The starting design was a 63-residue helical minibinder modelled against an SMI1-KNR4 cell-wall protein from Actinomycetes. The structures and binding outcomes here are all predictions, with no experimental measurements behind them.

Target: MISSEVGAVVETIRSSLPLEREWRMMNSMPGPARPPAPPDVPAAYLDFLAVADGFICGPVVLFDSATVPTMQFYADHQEDAPVRLTPETWFCAGTVNDEPWFIDRTDETVWGFPDTGVTWWMSDRFDQLAPSLERFFLGVVCGPAYLTLTAAEEGDQWCELLRRLGRLPGIADL

Starting binder: MDKEEAFQYLMMNAGNYEAVKKFVEEYKDDEELKDLYELIKDIDDDFKVKEKVKEYLRNLAKR

Backbone model:
């Protein structure tokens, strides 16, 4: 069940995204998904679709309902990968800089590959990013952990929006 | 589909190389995307296609 806090943040982002082409090309917060629901998805993902059918928040993507069924190949076993993934456990919910992040189907915790210097299928670091999709959205996508997750540099559009909304410290020189 | 929606499609689907190549071919006559088609049409390596698409989109967004 999506909290009113998530719904309010989604609405704020949707109304605050600049209309300029450069923002609309790289950022999207669409309305709720239309029926029918995609099959075989975690309850948390399905609940999020009730407020936004995916999103693009700078480098952070939540797959929309039409796309997500086609993207589960990320959860397939990679023969030589240090981390063994399986689609029975891991639901690929999106990407960060085109590298996947997942929901654990058993407890709905959110996991990904934090090592930005290593291609994800070669990384031996697979870490919990958040205790839930809701906390991932509020604290990571729309909060201070965005800076660490994306290694955002000065001038990052999404970082600028988050500062404008009071969701990051307003320190211009960081 | 307007161009901003087309770019969002490419951003969302960047890791699905078959979908990206098919989509870019469909827009090969578009003034902004035709150069992307020319860049990737002869590339057989899906990783290289992904890299070219991302770089192209980031450069377009800066214009």
């Amino acid at each position: 069940m999506i909290s009113s806090e998530v719904g309010a943040v989604v609405e704020t982002i949707r109304s605050s995204l600049p209309l300029e082409r450069e923002w609309r090309m790289m950022n999207s917060m669409p309305g709720p998904a239309r029926p029918p629901a995609p099959p075989d998805v975690p309850a948390a993902y399905l609940d999020f679709l009730a407020v936004a059918d995916g999103f693009i928040c700078g480098p952070v993507v939540l797959f929309d309902s039409a796309t997500v069924p086609t993207m589960q190949f990320y959860a397939d076993h990679q023969e030589d990968a240090p981390v063994r993934l399986t689609p029975e456990t891991w639901f690929c919910a999106g990407t960060v800089n085109d590298e996947p992040w997942f929901i654990d189907r058993t407890d709905e915790t959110v996991w990904g590959f934090p090592d930005t210097g290593v291609t994800w299928w070669m990384s031996d670091r697979f870490d919990q990013l958040a205790p839930s999709l809701e906390r991932f959205f509020l604290g990571v996508v729309c909060g201070p952990a965005y800076l660490t997750l994306t290694a955002a540099e000065e001038g990052d559009q999404w970082c600028e929006l988050l500062r404008r909304l009071g969701r990051l410290p307003g320190i211009a020189d960081l | 589909m307007d161009k901003e929606e087309a770019f969002q499609y490419l951003m969302m689907n960047a890791g699905n190389y078959e979908a990206v190549k098919k989509f870019v071919e469909e827009y090969k006559d578009d003034e902004e995307l035709k150069d992307l088609y020319e860049l990737i049409k002869d590339i057989d390596d899906d990783f290289k296609v992904k890299e070219k698409v991302k770089e192209y989109l980031r450069n377009l967004a800066k214009r």

The binder's first helix lay across the target, with E4 and F7 against a helical stretch around R21 and M25, and Q8, M11 and M12 gathered around I56 on a strand. Binder N16, in a loop, touched target M71, while the fourth helix reached target W121, D98, M25 and M26.

## Design 1: M12Y+L60F

Binder M12 rested against target I56, V61, F63, D64 and T67, and binder L60 against M25. With both made aromatic, predicted affinity fell sharply, and the starting design remained the parent sequence. No reliable binding arrangement emerged, so there were no new contacts to interpret. A rigid ring may fit poorly where flexible methionine sat, but either substitution could have been responsible.

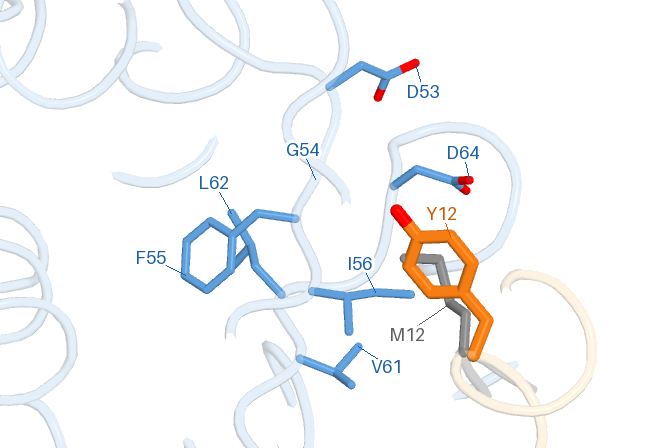
M12Y near target I56, V61, L62 and D64, with the old side chain in gray, the new one in orange and target residues in blue. In every panel, a dashed line is a polar contact in that particular model; some don't hold up in repeat predictions, and the text doesn't count them.

## Design 2: E4D+Q8E+K54R

Binder E4 lay against target R21 and R24, Q8 touched I56 and hydrogen-bonded to the R24 backbone, and K54 formed a salt bridge with D98. Predicted affinity was essentially unchanged, so the parent sequence stayed. D4 formed a salt bridge with R24, E8 hydrogen-bonded to S28, and R54 kept the pairing with D98. These conservative substitutions seem to have traded polar contacts for others of similar value.

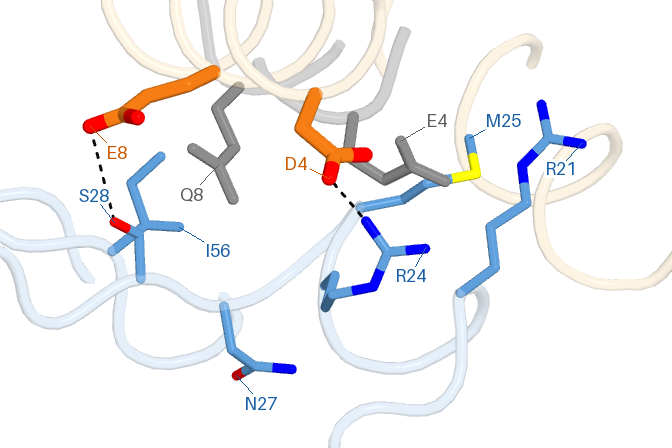
Q8E and E4D beside target R21, R24, S28 and I56.

## Design 3: E4S+E32V

These substitutions removed two binder acids: E4, beside target R21 and R24, and loop residue E32, which formed a salt bridge with R21. The modelled interface improved, and this became the parent sequence.

S4 sat against target M25, while V32 made no lasting contact. Binder K3 now reached M25, F7 reached M26, and Q8 moved its hydrogen bond from the backbone of R24 to that of N27. The first helix may have settled more favorably, though neither substitution was tested alone. Exposed salt bridges compete with water, which may explain why this one was expendable.

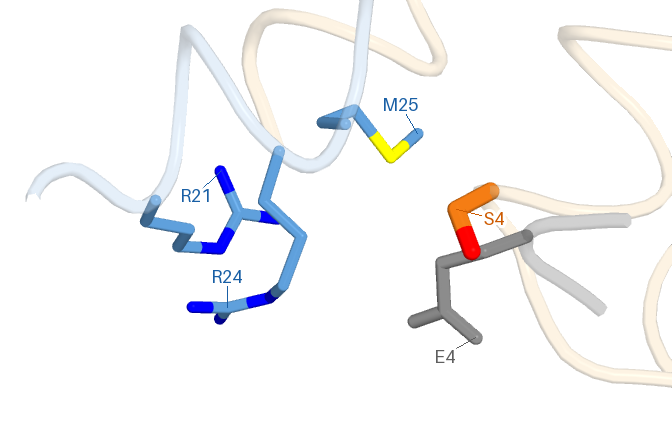
E4S beside target R21, R24 and M25.

## Design 4: M11R+G15A+L60N

Binder M11 touched target I56, loop residue G15 grazed F73 and Y74, and L60 lay on M25. The result was a poorer predicted binder and was dropped. R11 contacted M26 and I56 and hydrogen-bonded to the G58 backbone, and A15 met Y74. However, N60 hardly reached M25, and binder F7 and N16 lost M26 and F73, respectively. Lost hydrophobic packing, or the loss of glycine's flexibility, may have outweighed the gains.

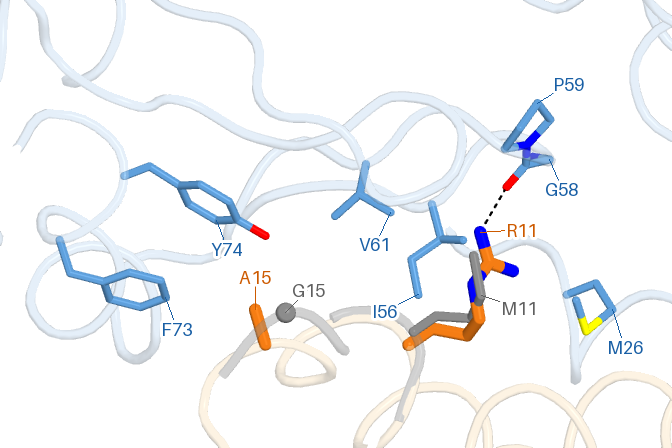
M11R and G15A near target M26, I56, G58, F73 and Y74.

## Design 5: K3Y+Q8Y

In the first helix, K3 touched target M25, while Q8 touched S28 and I56 and hydrogen-bonded to the N27 backbone. The double tyrosine variant was expected to be a weaker binder and was not kept. Y3 stayed on M25, and Y8 retained S28 and I56 while switching its hydrogen bond to D64. These contacts do not explain the decline.

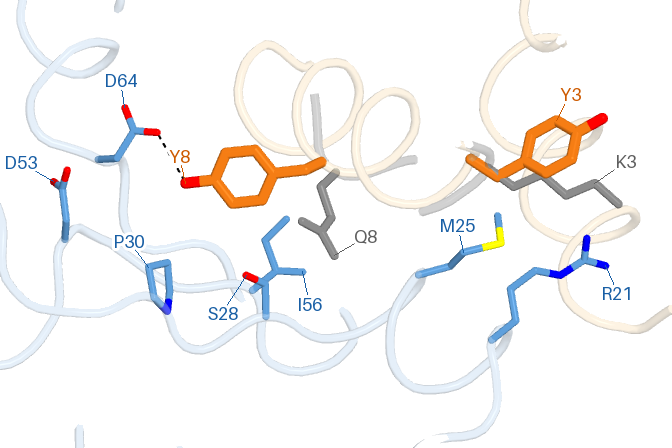
Q8Y and K3Y near target M25, S28, I56 and D64.

## Design 6: S4E+L60I

Binder S4 and L60 both rested on target M25. Restoring glutamate at one and placing isoleucine at the other made the modelled interface deteriorate badly, so the parent sequence stood. E4 formed a salt bridge with R24, and I60 still touched M25. Binder Q8 returned to the R24 backbone, losing N27 and S28. That reversal may have mattered, as might isoleucine's branching close to the backbone, which suits helices less well than leucine's shape.

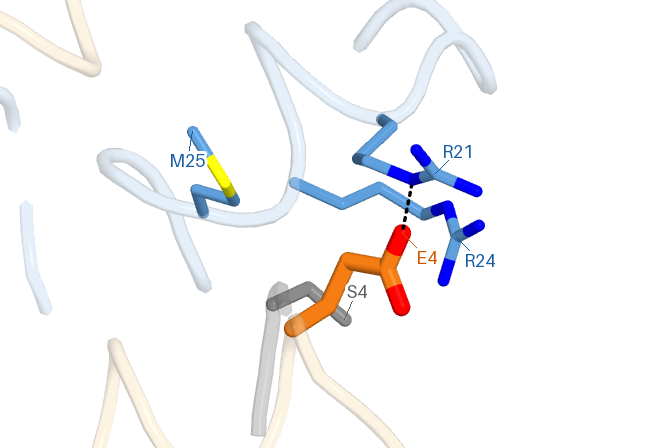
S4E beside target R21, R24 and M25.

## Design 7: F7Y+Q8W+F47E

Binder F7 touched target M26, and Q8 contacted N27, S28 and I56. F47, in the fourth helix, no longer had a consistent partner. Predicted affinity rose, and all three substitutions entered the parent sequence.

Y7 spanned target M25, M26 and I56. W8 spread across S28, P30, G54, F55, I56 and D64, and hydrogen-bonded to D64. Tryptophan offers both a broad nonpolar face and a ring NH, which plausibly suits this shelf with an acid at its edge. E47 made no persistent contact, so the aromatic pair seems the likelier source of the gain.

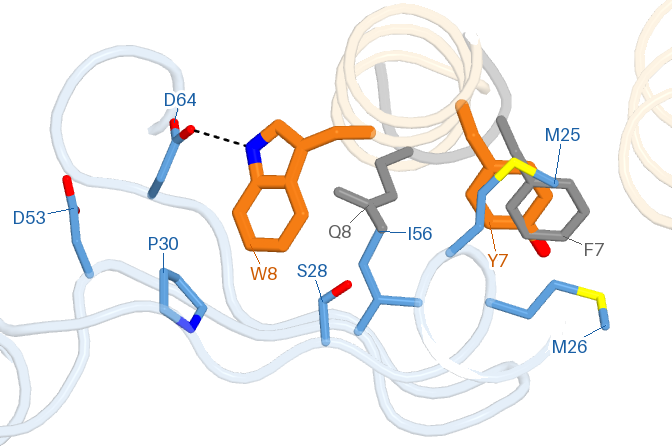
Q8W and F7Y against target M25, M26, S28, P30, I56 and D64.

## Design 8: K3A+M11R

Binder K3 now sat close to the like-charged target R21, and M11 touched I56. This design was a better predicted binder and became the parent sequence.

A3 only brushed R21 and M25, and the backbones of binder L60 and A61 gained hydrogen bonds to R21. R11 kept I56 and hydrogen-bonded to the G58 backbone. Removing the lysine probably eased repulsion, while arginine can both pack with its long stem and donate hydrogen bonds at its tip. M11R had also appeared in the weaker design 4, so its own contribution was uncertain.

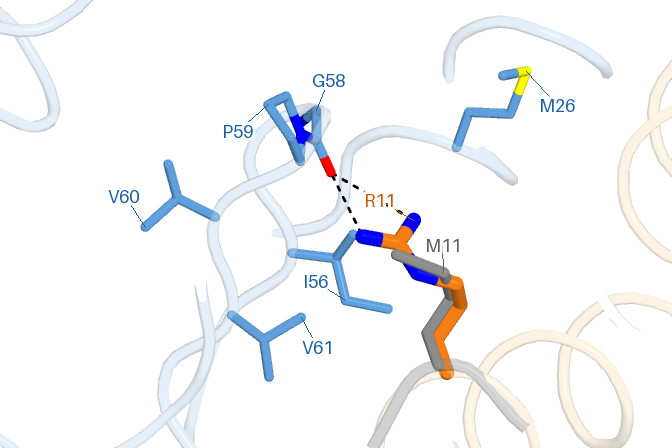
M11R beside target M26, I56, G58 and P59.

## Design 9: A3P+M12Q+K54R

Binder A3 was marginal to target R21 and M25, as K54 was to D98, whereas M12 contacted I56, the V61 to D64 stretch and T67. Predicted affinity held level, and the parent sequence was retained. P3 stayed peripheral, and R54 formed a salt bridge with D98. Q12 gave up some packing but hydrogen-bonded to the L62 and D64 backbones, perhaps an even exchange.

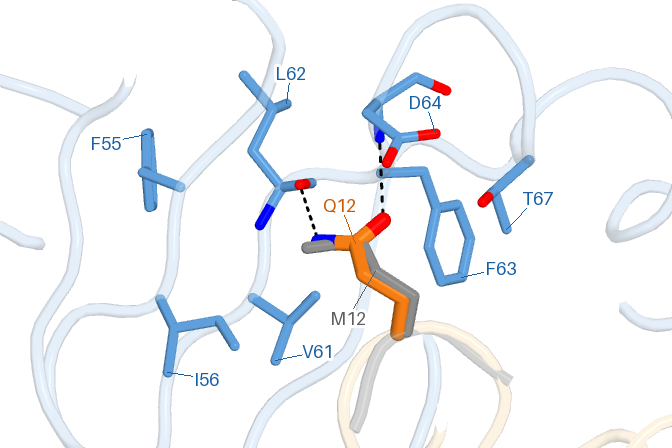
M12Q beside target I56, V61, L62, F63, D64 and T67.

## Design 10: S4E+Y17M+K54R

Binder S4 skimmed target M25 and K54 skimmed D98, while Y17, in the second helix, had no regular partner. The modelled interface neither improved nor deteriorated, and nothing was carried forward. E4 rested on M25, M17 stayed out of contact, and R54 paired with D98. Glutamate thus seemed tolerable at position 4 in this background, which cautions against blaming it alone for design 6.

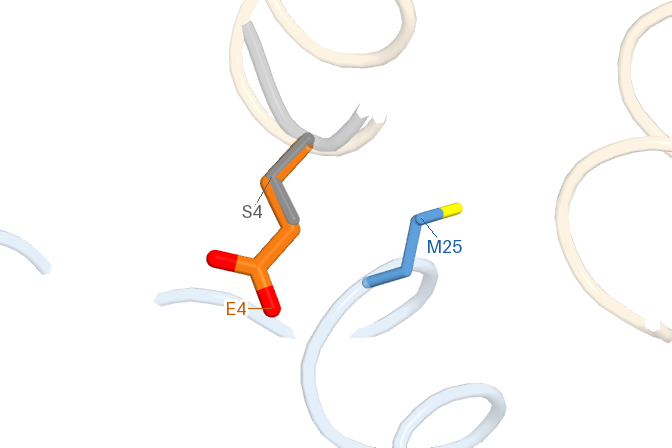
S4E next to target M25.

## Design 11: A3P+K54R

Binder A3 lay at the fringe of target R21 and M25, and K54 at the fringe of D98. This was a comparable predicted binder, leaving the parent sequence in place. Proline was probably tolerated because it came at the start of the helix. R54 again formed its salt bridge without a net benefit, and binder A61 lost its hydrogen bond to R21.

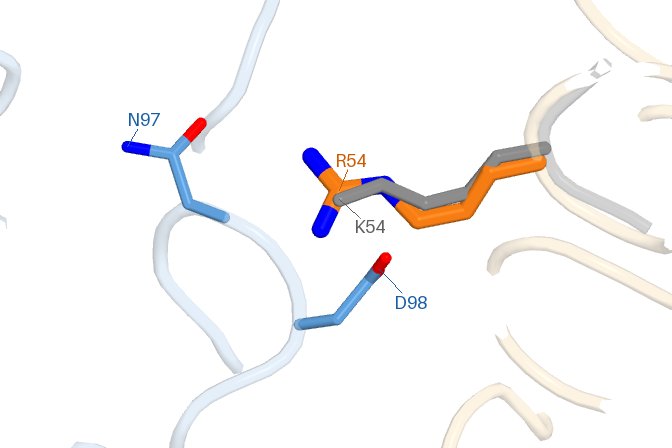
K54R beside target N97 and D98.

## Design 12: S4Y+A14Q+K50E

Binder S4 made slight contact with target M25, as A14 and K50 did with D98. Predicted affinity barely moved, and the substitutions were not adopted. Y4 lay against R24 and M25, and Q14 touched D98 and hydrogen-bonded through its backbone to Y74. E50 placed a negative charge near D98, and binder R63 came close to the like-charged R21. Gains and repulsions may have cancelled, or these edge positions may matter little.

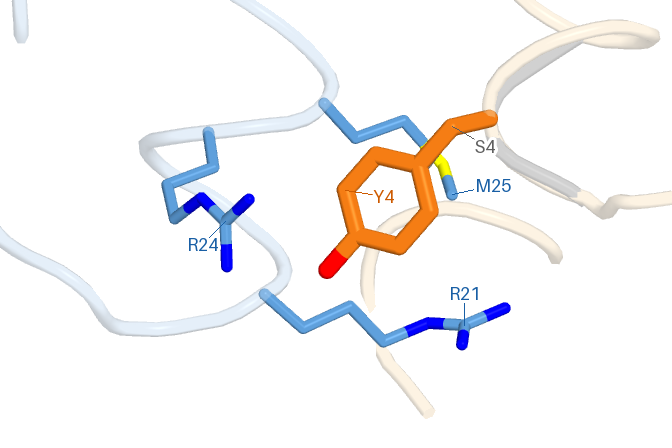
S4Y beside target R21, R24 and M25.

## Design 13: A3P+M12Q

Binder A3 had little contact, while M12 lay along the target's V61 to D64 stretch and touched I56 and T67. The design was expected to bind about as well as the parent sequence, which stayed. Q12 again hydrogen-bonded to the L62 and D64 backbones. Together with designs 9 and 11, this suggested that a flexible polar side chain could stand in for methionine here.

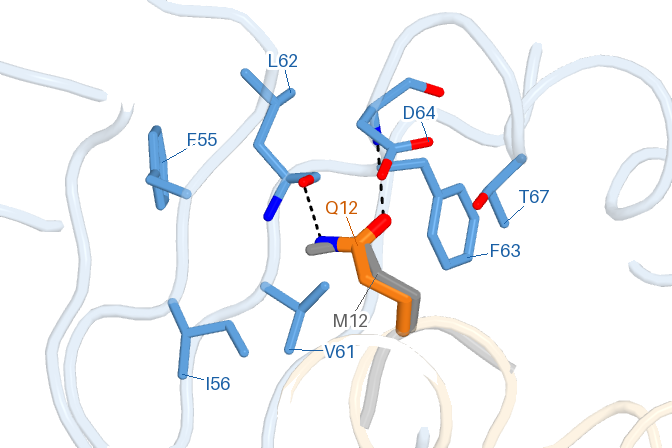
M12Q near target V61, L62, F63 and D64.

## Design 14: W8L+R63T

Binder W8 covered the target shelf from S28 and P30 to I56 and D64, and the backbone of terminal R63 hydrogen-bonded to R21. This was a much poorer predicted binder and was discarded. L8 reached only S28 and I56, T63 hardly touched R21, and binder Y7 lost I56. Leucine probably left too much of the shelf uncovered, although the weakened terminal contact may have contributed.

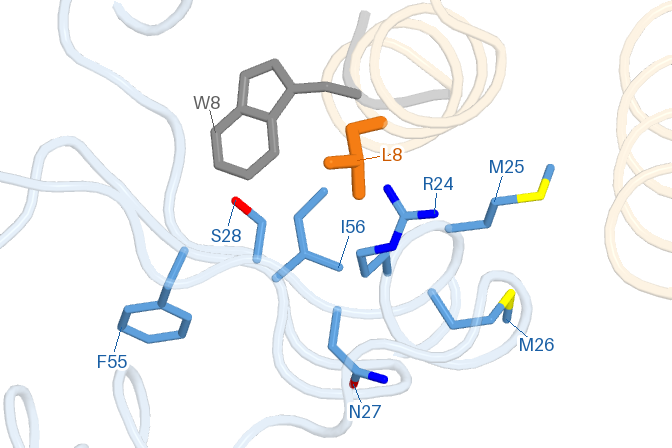
W8L near target S28, F55 and I56.

## Design 15: Y7L+W8F

Binder Y7 bridged target M25, M26 and I56, while W8 covered the neighboring shelf and hydrogen-bonded to D64. Predicted affinity fell steeply, so the parent sequence was kept. L7 held only M25. F8 retained S28, P30, I56 and D64, but lost G54, F55 and the hydrogen bond. Hydrophobicity alone appeared insufficient for this pair of positions.

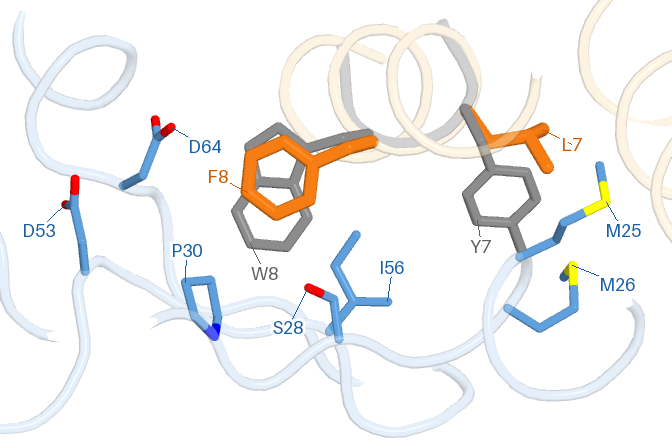
W8F and Y7L near target M25, M26, S28, P30, I56 and D64.

## Design 16: Y7F+L60M

Binder Y7 contacted target M25, M26 and I56, and the L60 backbone hydrogen-bonded to R21. The modelled interface deteriorated, and neither substitution was retained. F7 kept both methionines but lost I56. M60 preserved the backbone bond and touched M25, while binder A61 lost its bond to R21. Tyrosine's extra reach may matter, but its effect could not be separated from that of L60M.

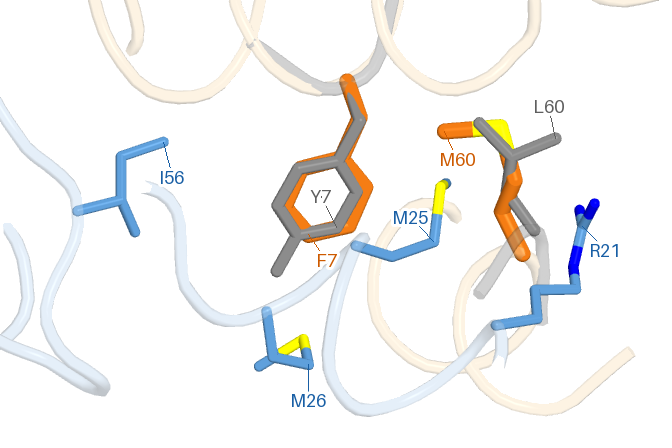
Y7F and L60M near target R21, M25, M26 and I56.

## Design 17: W8I+L60E

Binder W8 occupied the shelf around target I56 and D64, and L60 met R21 through its backbone. This variant was expected to be a weaker binder and was set aside. E60 added a salt bridge with R21, but I8 touched only S28 and I56, and binder Y7 lost M26 and I56. The new charge pair apparently could not make up for the lost aromatic packing.

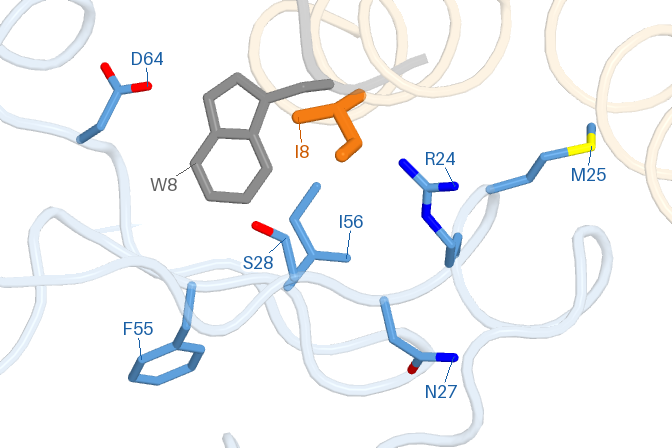
W8I near target S28, F55, I56 and D64.

## Design 18: W8V+K62Y

Binder W8 stretched from target S28 and P30 to D64, while K62 grazed R21 and E22. Predicted affinity fell, and the parent sequence was unchanged. Y62 rested on E22, but V8 touched only I56, and binder Y7 again lost I56. The recurring loss suggested that W8 also helps seat its neighbor.

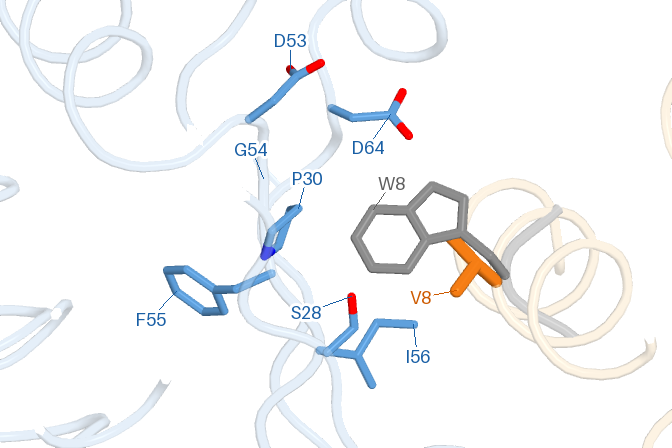
W8V near target S28, P30, F55, I56 and D64.

## What the predictions favored

Design 8 was the best overall, carrying K3A+E4S+F7Y+Q8W+M11R+E32V+F47E. It was a far better predicted binder than the starting design, with a confidently modelled interface.

Final binder: MDASEAYWYLRMNAGNYEAVKKFVEEYKDDEVLKDLYELIKDIDDDEKVKEKVKEYLRNLAKR

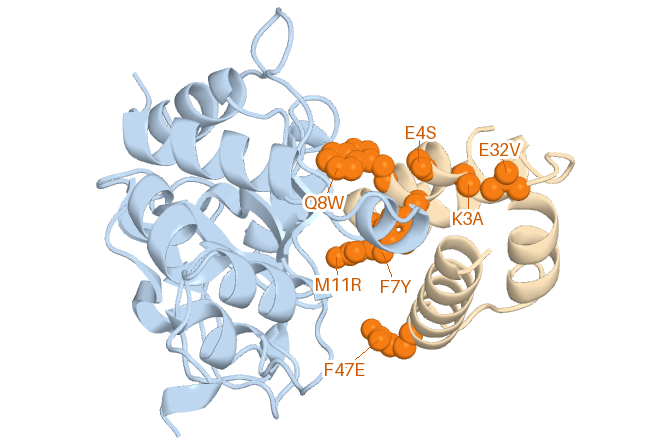
The whole final complex, with the target in pale blue, the binder in pale orange and side chains that differ from the start as orange spheres.

The predictions favored an interface built on binder positions 7, 8, 11 and 12, surrounding target I56. They pointed most consistently to tryptophan at 8, covering the shelf and hydrogen-bonding to D64, and to tyrosine at 7, bridging M25, M26 and I56. Arginine at 11 reached the G58 backbone, and position 12 accepted flexible methionine or glutamine. Binder N16 rested on target M71 and F73, while the backbones of L60, A61 and R63 held R21.

The predictions argued against smaller side chains at 7 and 8 and, more tentatively, against an aromatic ring at 12 or a positive charge at 3. Every design that replaced L60 fared worse, though always alongside other substitutions. Added salt bridges at the rim brought no net predicted gain, so the priority was to preserve the broad aromatic packing around I56.